Q: The target is a DUF416 domain-containing protein from bacteria, and the binder is a 75-residue minibinder.

Target sequence: MELLRYNEERLARDLERLPRQLRVAFAAACAERLLPSYFGFAGRTGRGNSNELASILQCIWDDLLGKTMTPEALQVKLDNCMRLIPEEDEGAFADGQPYAEDAAAALAYTLRCRVSGKSQDAAWAARRVYDALDHYVINREGIDPNEPGADERVLSDPIVQAELLRQRWDLDELLRAADQPDQGEAIKRLQQRARRDAAGLFRPNRPARET

Starting binder sequence: GSEEEKEELKEEILDLMKRAIRLIAKEYEKNEGDPEKFKKSAKMLLKIFFVMLEDAMASDPGFTKEDLLDVVRRL

Structure prediction before any mutation:
């Protein structure tokens, strides 16, 4: 029983083994899992633009599947995504602003990965999902982050471990797809799974986790 | 969703179940001769699996217990 750990440097190194298209696909799945948190924030506050953020992410999926954006169009999408990141305001935590920030940032890193081809941008997209769930567990469980053993308690939460396992499995699937002549099916499967997994990621009143 | 979408979800859950079984089997092999360590690892893996299963099932409110049993029969 070895706990999975988020290791940004190792993840970036592993992502280097993928062709650039599949690095972007990995990052897009991360952004997709966070997208409903932005919707919740936007609905509660009237701030941001859920339709625009979702449209930008769909443009990335379309690009991965053959409807390639020009470099100019891509830069416009990145600039627009950056404007959708909520600005820091006092007292915004109760509205879910940090999770909405993570969602928009993960998409921005996905777009940067598409521009740069760098695996580090994809690793930063993955970091945003990990950070969001870490924060979610701390708040839902009432964990004092300054207590001895708090880090291990958060890390060992099944919600955090499930995300780390999803990222591991996504990477492994994409590595196998890189060796095949057609990667479109793996990209579609990844998109569909990320959308389904996103539906439950931050559900309130999740039951106690017991066997 | 549609019957096509429900079938796609069943296939995803089937894949999830197969991966979970493979991980538990690997933990059994790794901990041969230490049944308490295996039990602890298997309980952790099952907790993770149930989180992932619940997340997948939440995507389709029309997914029933009978649909899940159909997936189990495919193992």
């Amino acid at each position: 029983m070895e706990l999975l750990r988020y290791n940004e440097e190792r993840l970036a190194r592993d992502l280097e083994r993928l062709p650039r298209q599949l690095r972007v696909a990995f990052a897009a799945a991360c952004a997709e899992r966070l997208l409903p948190s932005y919707f919740g924030f936007a609905g509660r506050t009237g701030r941001g633009n859920s339709n625009e953020l979702a449209s930008i992410l769909q443009c990335i999926w379309d690009d991965l599947l053959g409807k390639t954006m020009t470099p100019e169009a891509l830069q416009v999408k990145l600039d627009n995504c950056m404007r959708l990141i909520p600005e820091e305001d006092e007292g915004a935590f109760a509205d879910g602003q940090p999770y909405a920030e993570d969602a928009a940032a993960a998409l921005a890193y996905t777009l940067r990965c598409r521009v740069s081809g760098k695996s580090q941008d994809a690793a930063w997209a993955a970091r945003r999902v990990y950070d969001a769930l870490d924060h979610y567990v701390i708040n839902r469980e009432g964990i004092d982050p300054n207590e001895p053993g708090a880090d291990e308690r958060v890390l060992s939460d099944p919600i955090v471990q499930a995300e780390l396992l999803r990222q591991r499995w996504d990477l492994d699937e994409l590595l196998r797809a890189a060796d095949q002549p057609d990667q479109g099916e793996a990209i579609k499967r990844l998109q569909q799974r990320a959308r389904r997994d996103a539906a439950g990621l931050f559900r309130p009143n999740r039951p106690a986790r017991e066997t | 969703g549609s019957e096509e979408e429900k079938e796609e979800l069943k296939e995803e859950i089937l894949d999830l179940m197969k991966r979970a079984i493979r991980l538990i089997a690997k933990e059994y092999e790794k901990n041969e001769g230490d049944p308490e360590k295996f039990k602890k690892s298997a309980k952790m893996l099952l907790k993770i699996f149930f989180v992932m299963l619940e997340d997948a099932m939440a995507s389709d409110p029309g997914f029933t217990k009978e649909d899940l049993l159909d997936v189990v029969r495919r193992l």

Structures and outcomes alike are computed by a structure prediction model; nobody has measured binding. Trial 1 makes one substitution in the starting design, Ile48Arg, in the binder's second helix. What is the predicted effect?

A: Negative, and by a wide margin. In the template, the binder's Ile48 packs against the target's Gln161 and Ala162. With Arg48 the model no longer settles on a reliable placement for the binder, so no new contacts can be read. A likely reason is that a long, charged side chain suits a spot beside a small alanine poorly. The template stays as it is.

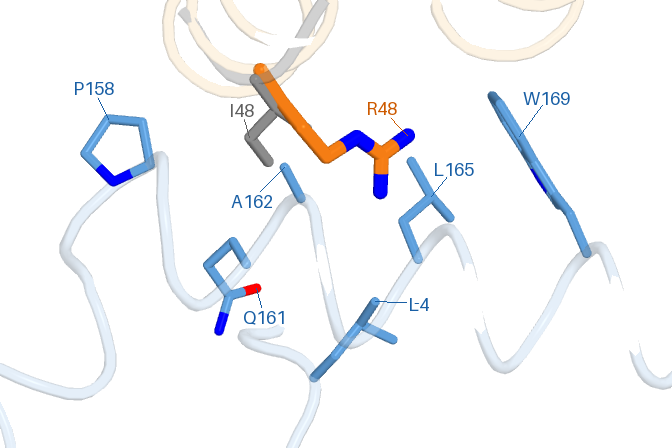
Close-up of Ile48Arg laid onto the earlier design's pose, with the old side chain in gray, the new one in orange and target residues, including Gln161 and Ala162, in blue. Each close-up shows one of several predicted models, with close polar atoms joined by dashes; the text goes by what most predictions agree on, which may be fewer bonds.

Q: Trial 2 makes two substitutions in that same template: Arg19Gln/Ala58Asp. Position 19 is in helix 1 and position 58 in helix 2. How does the pair fare?

A: It is predicted to weaken binding greatly. Arg19 of the binder does several things in the template: it packs on the target's Trp169, forms a salt bridge with the target's Glu173, and lies near the target's Arg176, a like charge. Ala58 has only marginal contact with the target's Arg203. The double variant has no dependable pose, so the fate of these contacts is unknown. Glutamine has no charge to pair with Glu173, which may contribute, but the trial cannot divide the effect between the two positions. Neither substitution is kept.

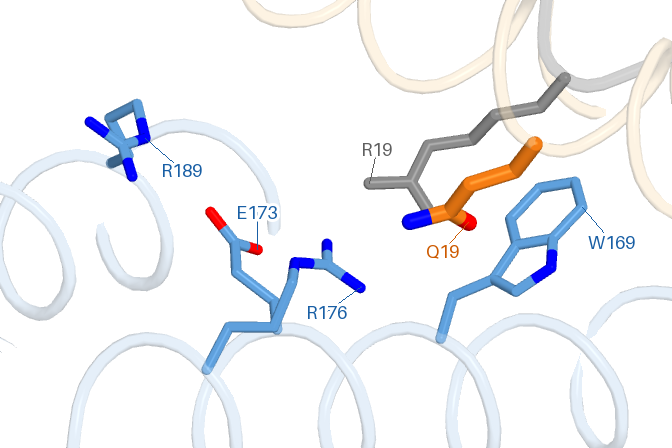
Close-up of Arg19Gln beside the target's Trp169, Glu173, Arg176 and Arg189.

Q: Trial 3 tests Glu27Lys/Glu54Gln. The first is on helix 1, the second on helix 2. Does the template improve?

A: No, the predicted effect is strongly negative. The side chain of the binder's Glu27 hydrogen-bonds to the backbone of the target's Met1, while Glu54 lies at the edge of the interface, just within reach of the target's Arg203 and Arg206. Once more the model gives no trustworthy placement for the variant. Both changes remove a negative charge, and one puts a positive charge in its place; near two target arginines, losing acid is plausibly unhelpful at position 54. Which substitution matters more is not resolved, and the template is unchanged.

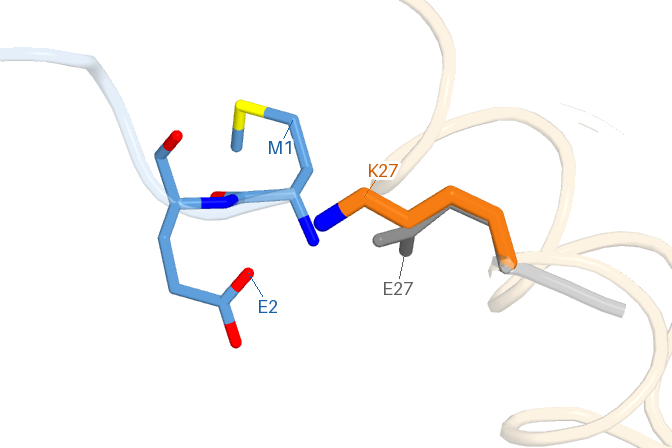
Close-up of Glu27Lys laid onto the earlier design's pose, near the target's Met1 and Glu2.

Q: Trial 4 returns to position 19 with a different residue and adds a second change: Arg19His/Lys43Ala. What happens here?

A: This pair is also predicted to weaken binding by a large amount. Arg19 has the contacts already described, with the target's Trp169 and Glu173, whereas Lys43, on helix 2, has no steady contact with the target. The variant's pose is too uncertain to show what His19 does. Histidine is smaller than arginine and usually carries little charge, so it may replace neither the packing nor the salt bridge fully. That remains a guess, because Lys43Ala comes along with it. The template carries on without either change.

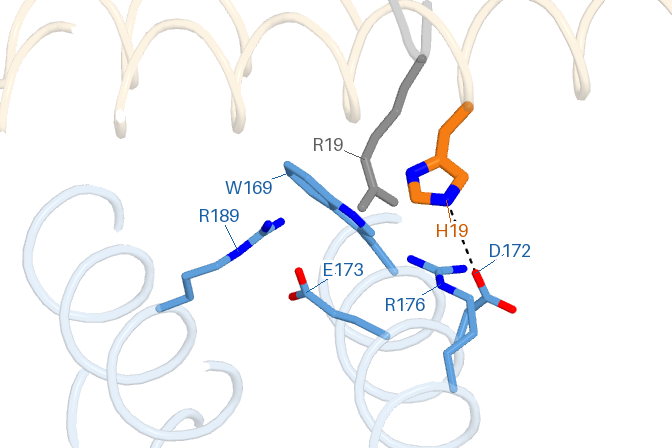
Close-up of Arg19His with the target's Trp169, Asp172, Glu173, Arg176 and Arg189.

Q: Trial 5 is a single substitution near the start of helix 1, Glu8Leu. What does it do?

A: Almost nothing: the predicted effect is neutral. The template's Glu8 forms a salt bridge with the target's Arg196. Leu8 gives that up and only grazes the target's Gln192 and Arg196. Elsewhere, the binder's Glu12 is no longer close to the target's Asp197, which removes a like-charge contact. One possible reading is that the loss and the relief offset each other. With no gain predicted, Glu8 stays in the template.

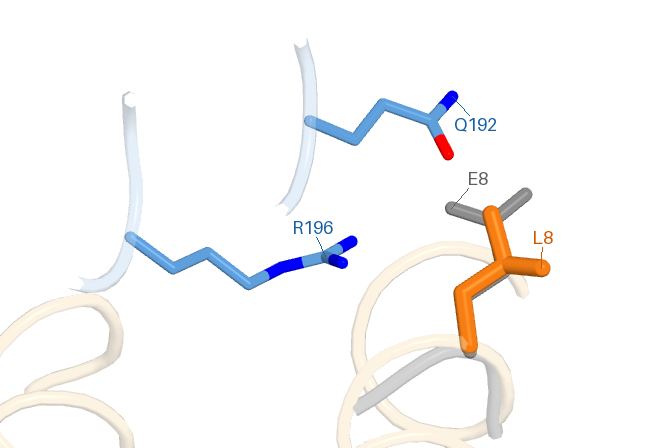
Close-up of Glu8Leu beside the target's Gln192 and Arg196.

Q: Trial 6 changes Glu12 to the shorter acid, Glu12Asp, one helical turn along from position 8. Which way does it go?

A: The predicted effect is positive. Glu12 packs on the target's Arg193, forms a salt bridge with the target's Arg196 and lies near the target's Asp197, which carries the same charge. Asp12 keeps the salt bridge, but the packing on Arg193 and the closeness to Asp197 are gone. The shorter side chain probably helps by holding the useful charge pair with less repulsion. Two contacts also appear elsewhere: the binder's Leu23 on the target's Trp169, and Ala58 on Ala199. As this is the only substitution, the improvement belongs to it, and Asp12 enters the template.

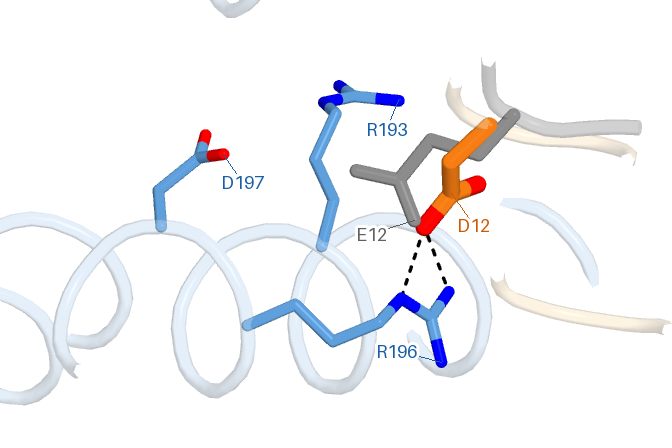
Close-up of Glu12Asp with the target's Arg193, Arg196 and Asp197.

Q: Trial 7 builds on the Asp12 template with Glu8Ile/Lys43Glu. What is predicted for this pair?

A: It is predicted to strengthen binding. The contacts give little hint why. Ile8 loses the salt bridge with the target's Arg196 and is left with slight contact to Gln192 and Arg196, while position 43 has no steady target contact before or after. The one gain is the binder's Met44 packing on the target's Ser156. Since the two changes arrive together, neither can be credited alone. Both Ile8 and Glu43 join Asp12 in the template.

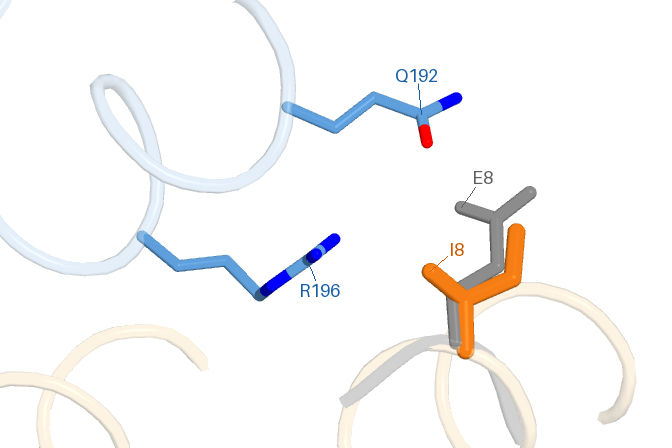
Close-up of Glu8Ile beside the target's Gln192 and Arg196.

Q: Trial 8 changes two helix 2 positions close to the target's first residue: Ser41Val/Leu45Ala. How does the new template take it?

A: Badly; the predicted effect is strongly negative. In the template, the binder's Ser41 hydrogen-bonds to the backbone of the target's Met1 and packs on it, and Leu45 packs on Met1 too. Val41 keeps the packing but not the hydrogen bond, and Ala45 has no steady target contact. The whole binder shifts, with Arg19 exchanging its salt bridge with the target's Glu173 for one with Asp172. A weaker hold on Met1 is a reasonable explanation: valine lacks serine's polar group, and alanine is much smaller than leucine. The two effects cannot be separated, and both changes are dropped.

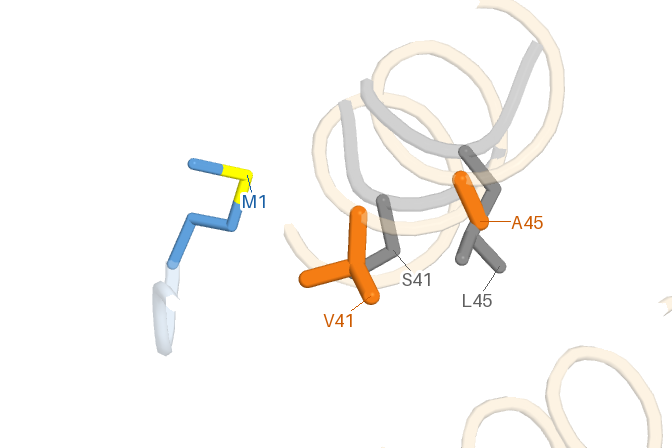
Close-up of Ser41Val/Leu45Ala around the target's Met1.

Q: Trial 9 goes larger at position 45 and changes another helix 2 residue: Leu45Tyr/Asp55Ser. Is that better for the template?

A: There is no meaningful predicted change. Tyr45 still packs on the target's Met1. Asp55 has a salt bridge with the target's Arg166 and packs on Gly200; Ser55 replaces the salt bridge with a hydrogen bond to Arg166, adds one to the backbone of Gly200, and keeps the packing. Meanwhile, the binder's Glu27 loses its contacts with Met1, though Met44 gains one there. These gains and losses may roughly cancel. The template keeps Leu45 and Asp55.

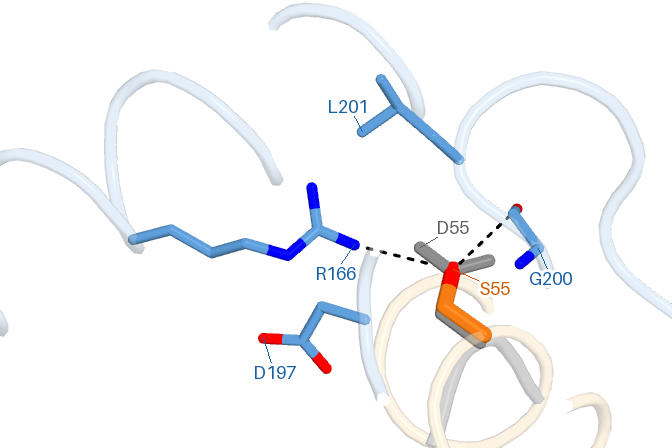
Close-up of Asp55Ser with the target's Arg166, Asp197, Gly200 and Leu201.

Q: Trial 10 puts an acid at position 45 and trims position 48: Leu45Glu/Ile48Val. What is the outcome?

A: The pair is predicted to weaken binding severely. Leu45 packs on the target's Met1, and Ile48 on the target's Gln161 and Ala162. No firm pose emerges for the variant, so its contacts stay unknown. The acid is the more obvious suspect, since it puts a charge where a greasy side chain meets methionine, whereas valine is only slightly smaller than isoleucine. Still, the trial does not isolate either one. The template is unchanged.

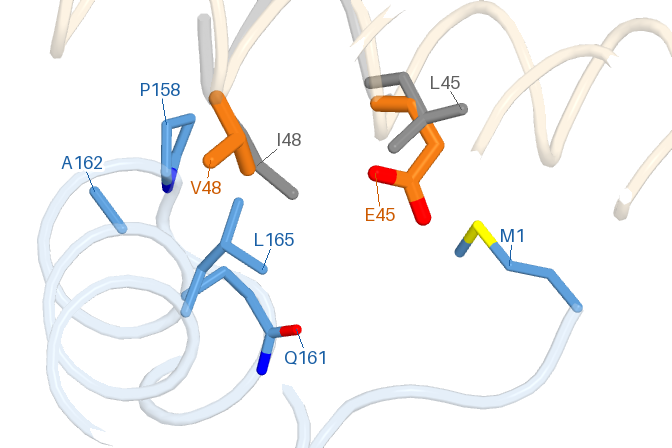
Close-up of Leu45Glu/Ile48Val near the target's Met1, Pro158, Gln161, Ala162 and Leu165.

Q: Trial 11 swaps greasy residues for greasy residues: Leu9Met on helix 1 and Leu45Ile on helix 2. Does the template tolerate Leu9Met/Leu45Ile?

A: Not fully: the predicted effect is negative, though not among the largest. Both direct contacts survive, with Met9 on the target's Arg196 and Ile45 on the target's Met1. The losses lie elsewhere, in Arg19's salt bridge with the target's Glu173 and Met44's packing on Ser156. Why such mild swaps would disturb those contacts is not evident. Leu9 and Leu45 remain.

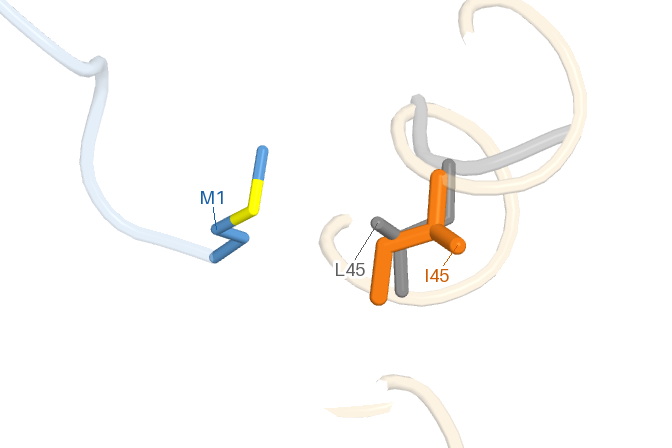
Close-up of Leu45Ile beside the target's Met1.

Q: Trial 12 restores the original acid at position 8 and puts an aromatic residue at position 19: Ile8Glu/Arg19Tyr. What does the model predict?

A: A positive effect. Glu8 regains the salt bridge with the target's Arg196. Tyr19 gives up arginine's salt bridge with the target's Glu173 and its closeness to Arg176, but packs on both Leu165 and Trp169. The binder's Asp15 now packs on Trp169 as well, and Met44 exchanges Ser156 for Met1. Less favorably, the binder's Arg22 comes near the target's Arg176, a like charge. Tyrosine's large aromatic ring plausibly suits the greasy surface of Leu165 and Trp169, but the pair shares the credit. Both changes are carried forward, so the template now has Glu8, Asp12, Tyr19 and Glu43.

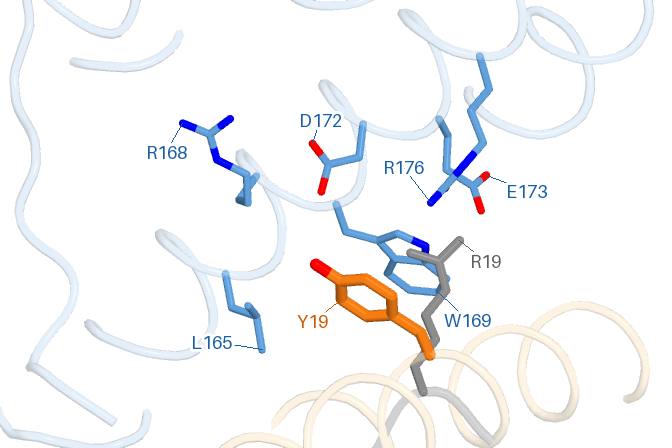
Close-up of Arg19Tyr among the target's Leu165, Arg168, Trp169, Asp172, Glu173 and Arg176.

Q: Trial 13 introduces two acids, one on each helix: Leu16Glu/Lys47Glu. How does this template respond?

A: The predicted effect is negative, and large. Leu16 packs on the target's Trp169, and Glu16 still touches it, but a charged side chain is probably a poorer partner for that aromatic surface. Lys47 packs on the target's Pro158, a contact that Glu47 loses. Met52's packing on Ala162 disappears too, while Tyr19 gains a hydrogen bond to the target's Asp172. The shares of the two substitutions remain unknown, and neither is kept.

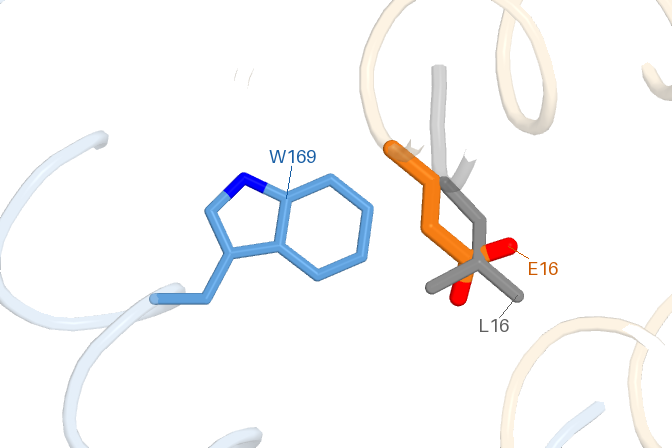
Close-up of Leu16Glu beside the target's Trp169.

Q: Trial 14 is a single change on helix 2, Lys39Ile, at a position with no steady target contact. Does it matter?

A: Yes, it is predicted to weaken binding. Ile39 does not touch the target either, and the other changes are mixed. The backbone of the binder's Glu11 gains a hydrogen bond to the target's Arg189, and Tyr19 gains a hydrogen bond to, and packing on, Asp172. Against that, Glu27 loses its hydrogen bond to the backbone of Met1. The contacts do not settle why the balance is unfavorable. Lys39 stays.

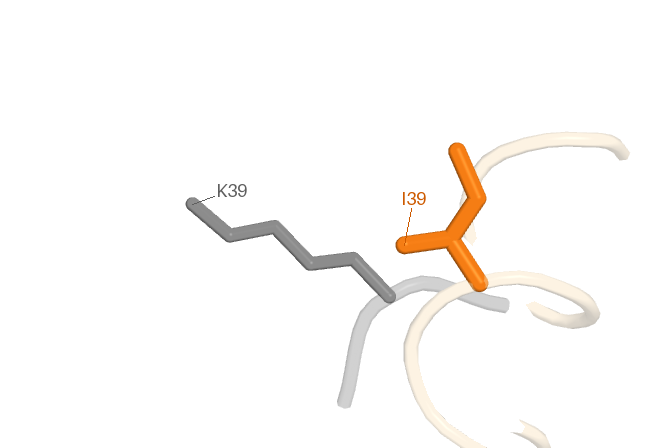
Close-up of Lys39Ile, where no target residue is near enough to be drawn.

Q: Trial 15 pairs a larger greasy residue with a smaller one on helix 2: Met44Phe/Lys47Ala. What is the result?

A: The predicted effect is negative. Phe44 keeps Met44's packing on the target's Met1 and Leu3 and adds Gln161. Ala47, however, is too short to keep lysine's contact with Pro158. Tyr19 turns toward Asp172 and loses Leu165, the binder's Leu23 loses Leu165 as well, and Asp15 loses Trp169. Less greasy contact around Leu165 and Trp169 may explain the drop, though the trial does not show which substitution causes it. The template keeps Met44 and Lys47.

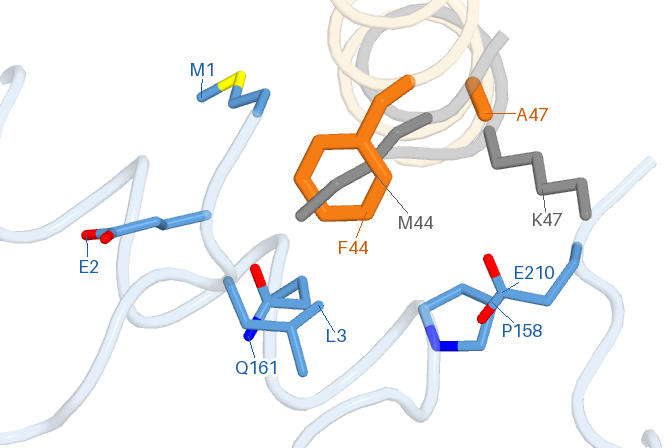
Close-up of Met44Phe/Lys47Ala with the target's Met1, Glu2, Leu3, Pro158, Gln161 and Glu210.

Q: That is the last trial. Which design is best overall, and how does it differ from the start?

A: The best is the template set in trial 12. It differs from the starting design by Glu12Asp, Arg19Tyr and Lys43Glu, position 8 having returned to glutamate. Together these changes are predicted to strengthen binding by a large margin over the start.

Final binder sequence: GSEEEKEELKEDILDLMKYAIRLIAKEYEKNEGDPEKFKKSAEMLLKIFFVMLEDAMASDPGFTKEDLLDVVRRL

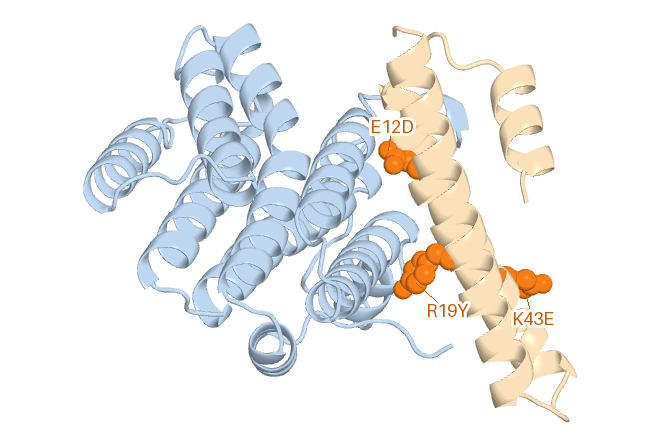
The whole final complex, with the target in pale blue, the binder in pale orange and the side chains that differ from the start as orange spheres.

Q: What, then, does this target want from a binder?

A: The predictions favor a greasy center with charges matched around it. At the center, the binder's Leu16, Tyr19, Leu23, Ile48, Val51 and Met52 cover the target's Pro158, Ile159, Ala162, Leu165 and Trp169. Arginine at position 48 is strongly disfavored on its own. Glutamate at 16 fares badly too, though only alongside Lys47Glu. At 19, tyrosine appears in a winning pair, while glutamine and histidine appear in losing ones, so a large aromatic looks promising but is not proven alone.

Around the target's Met1, the binder uses Ser41, Met44, Leu45 and Glu27. Position 45 seems to want a sizeable greasy residue: tyrosine comes through in a neutral pair, whereas alanine, glutamate and isoleucine all appear in losing ones. Replacing Ser41 or Glu27 also coincides with large predicted losses, again in pairs.

Toward the target's arginines, acids fit best. Asp12, facing Arg196, is the clearest case, as it was tested alone. Position 8 is more forgiving, since leucine there is neutral. Asp55 pairs with Arg166 and Arg203, and Glu54 with Arg203, although serine at 55 is tolerated in a neutral pair.

Lys47 is best left to cover Pro158, as both pairs that replace it lose. Positions without target contact still deserve care: Lys39Ile alone is unfavorable, for reasons the contacts do not reveal, and the part played by Glu43 remains open. Above all, the predictions advise against putting charge into the greasy center or trimming the side chains that hold Met1.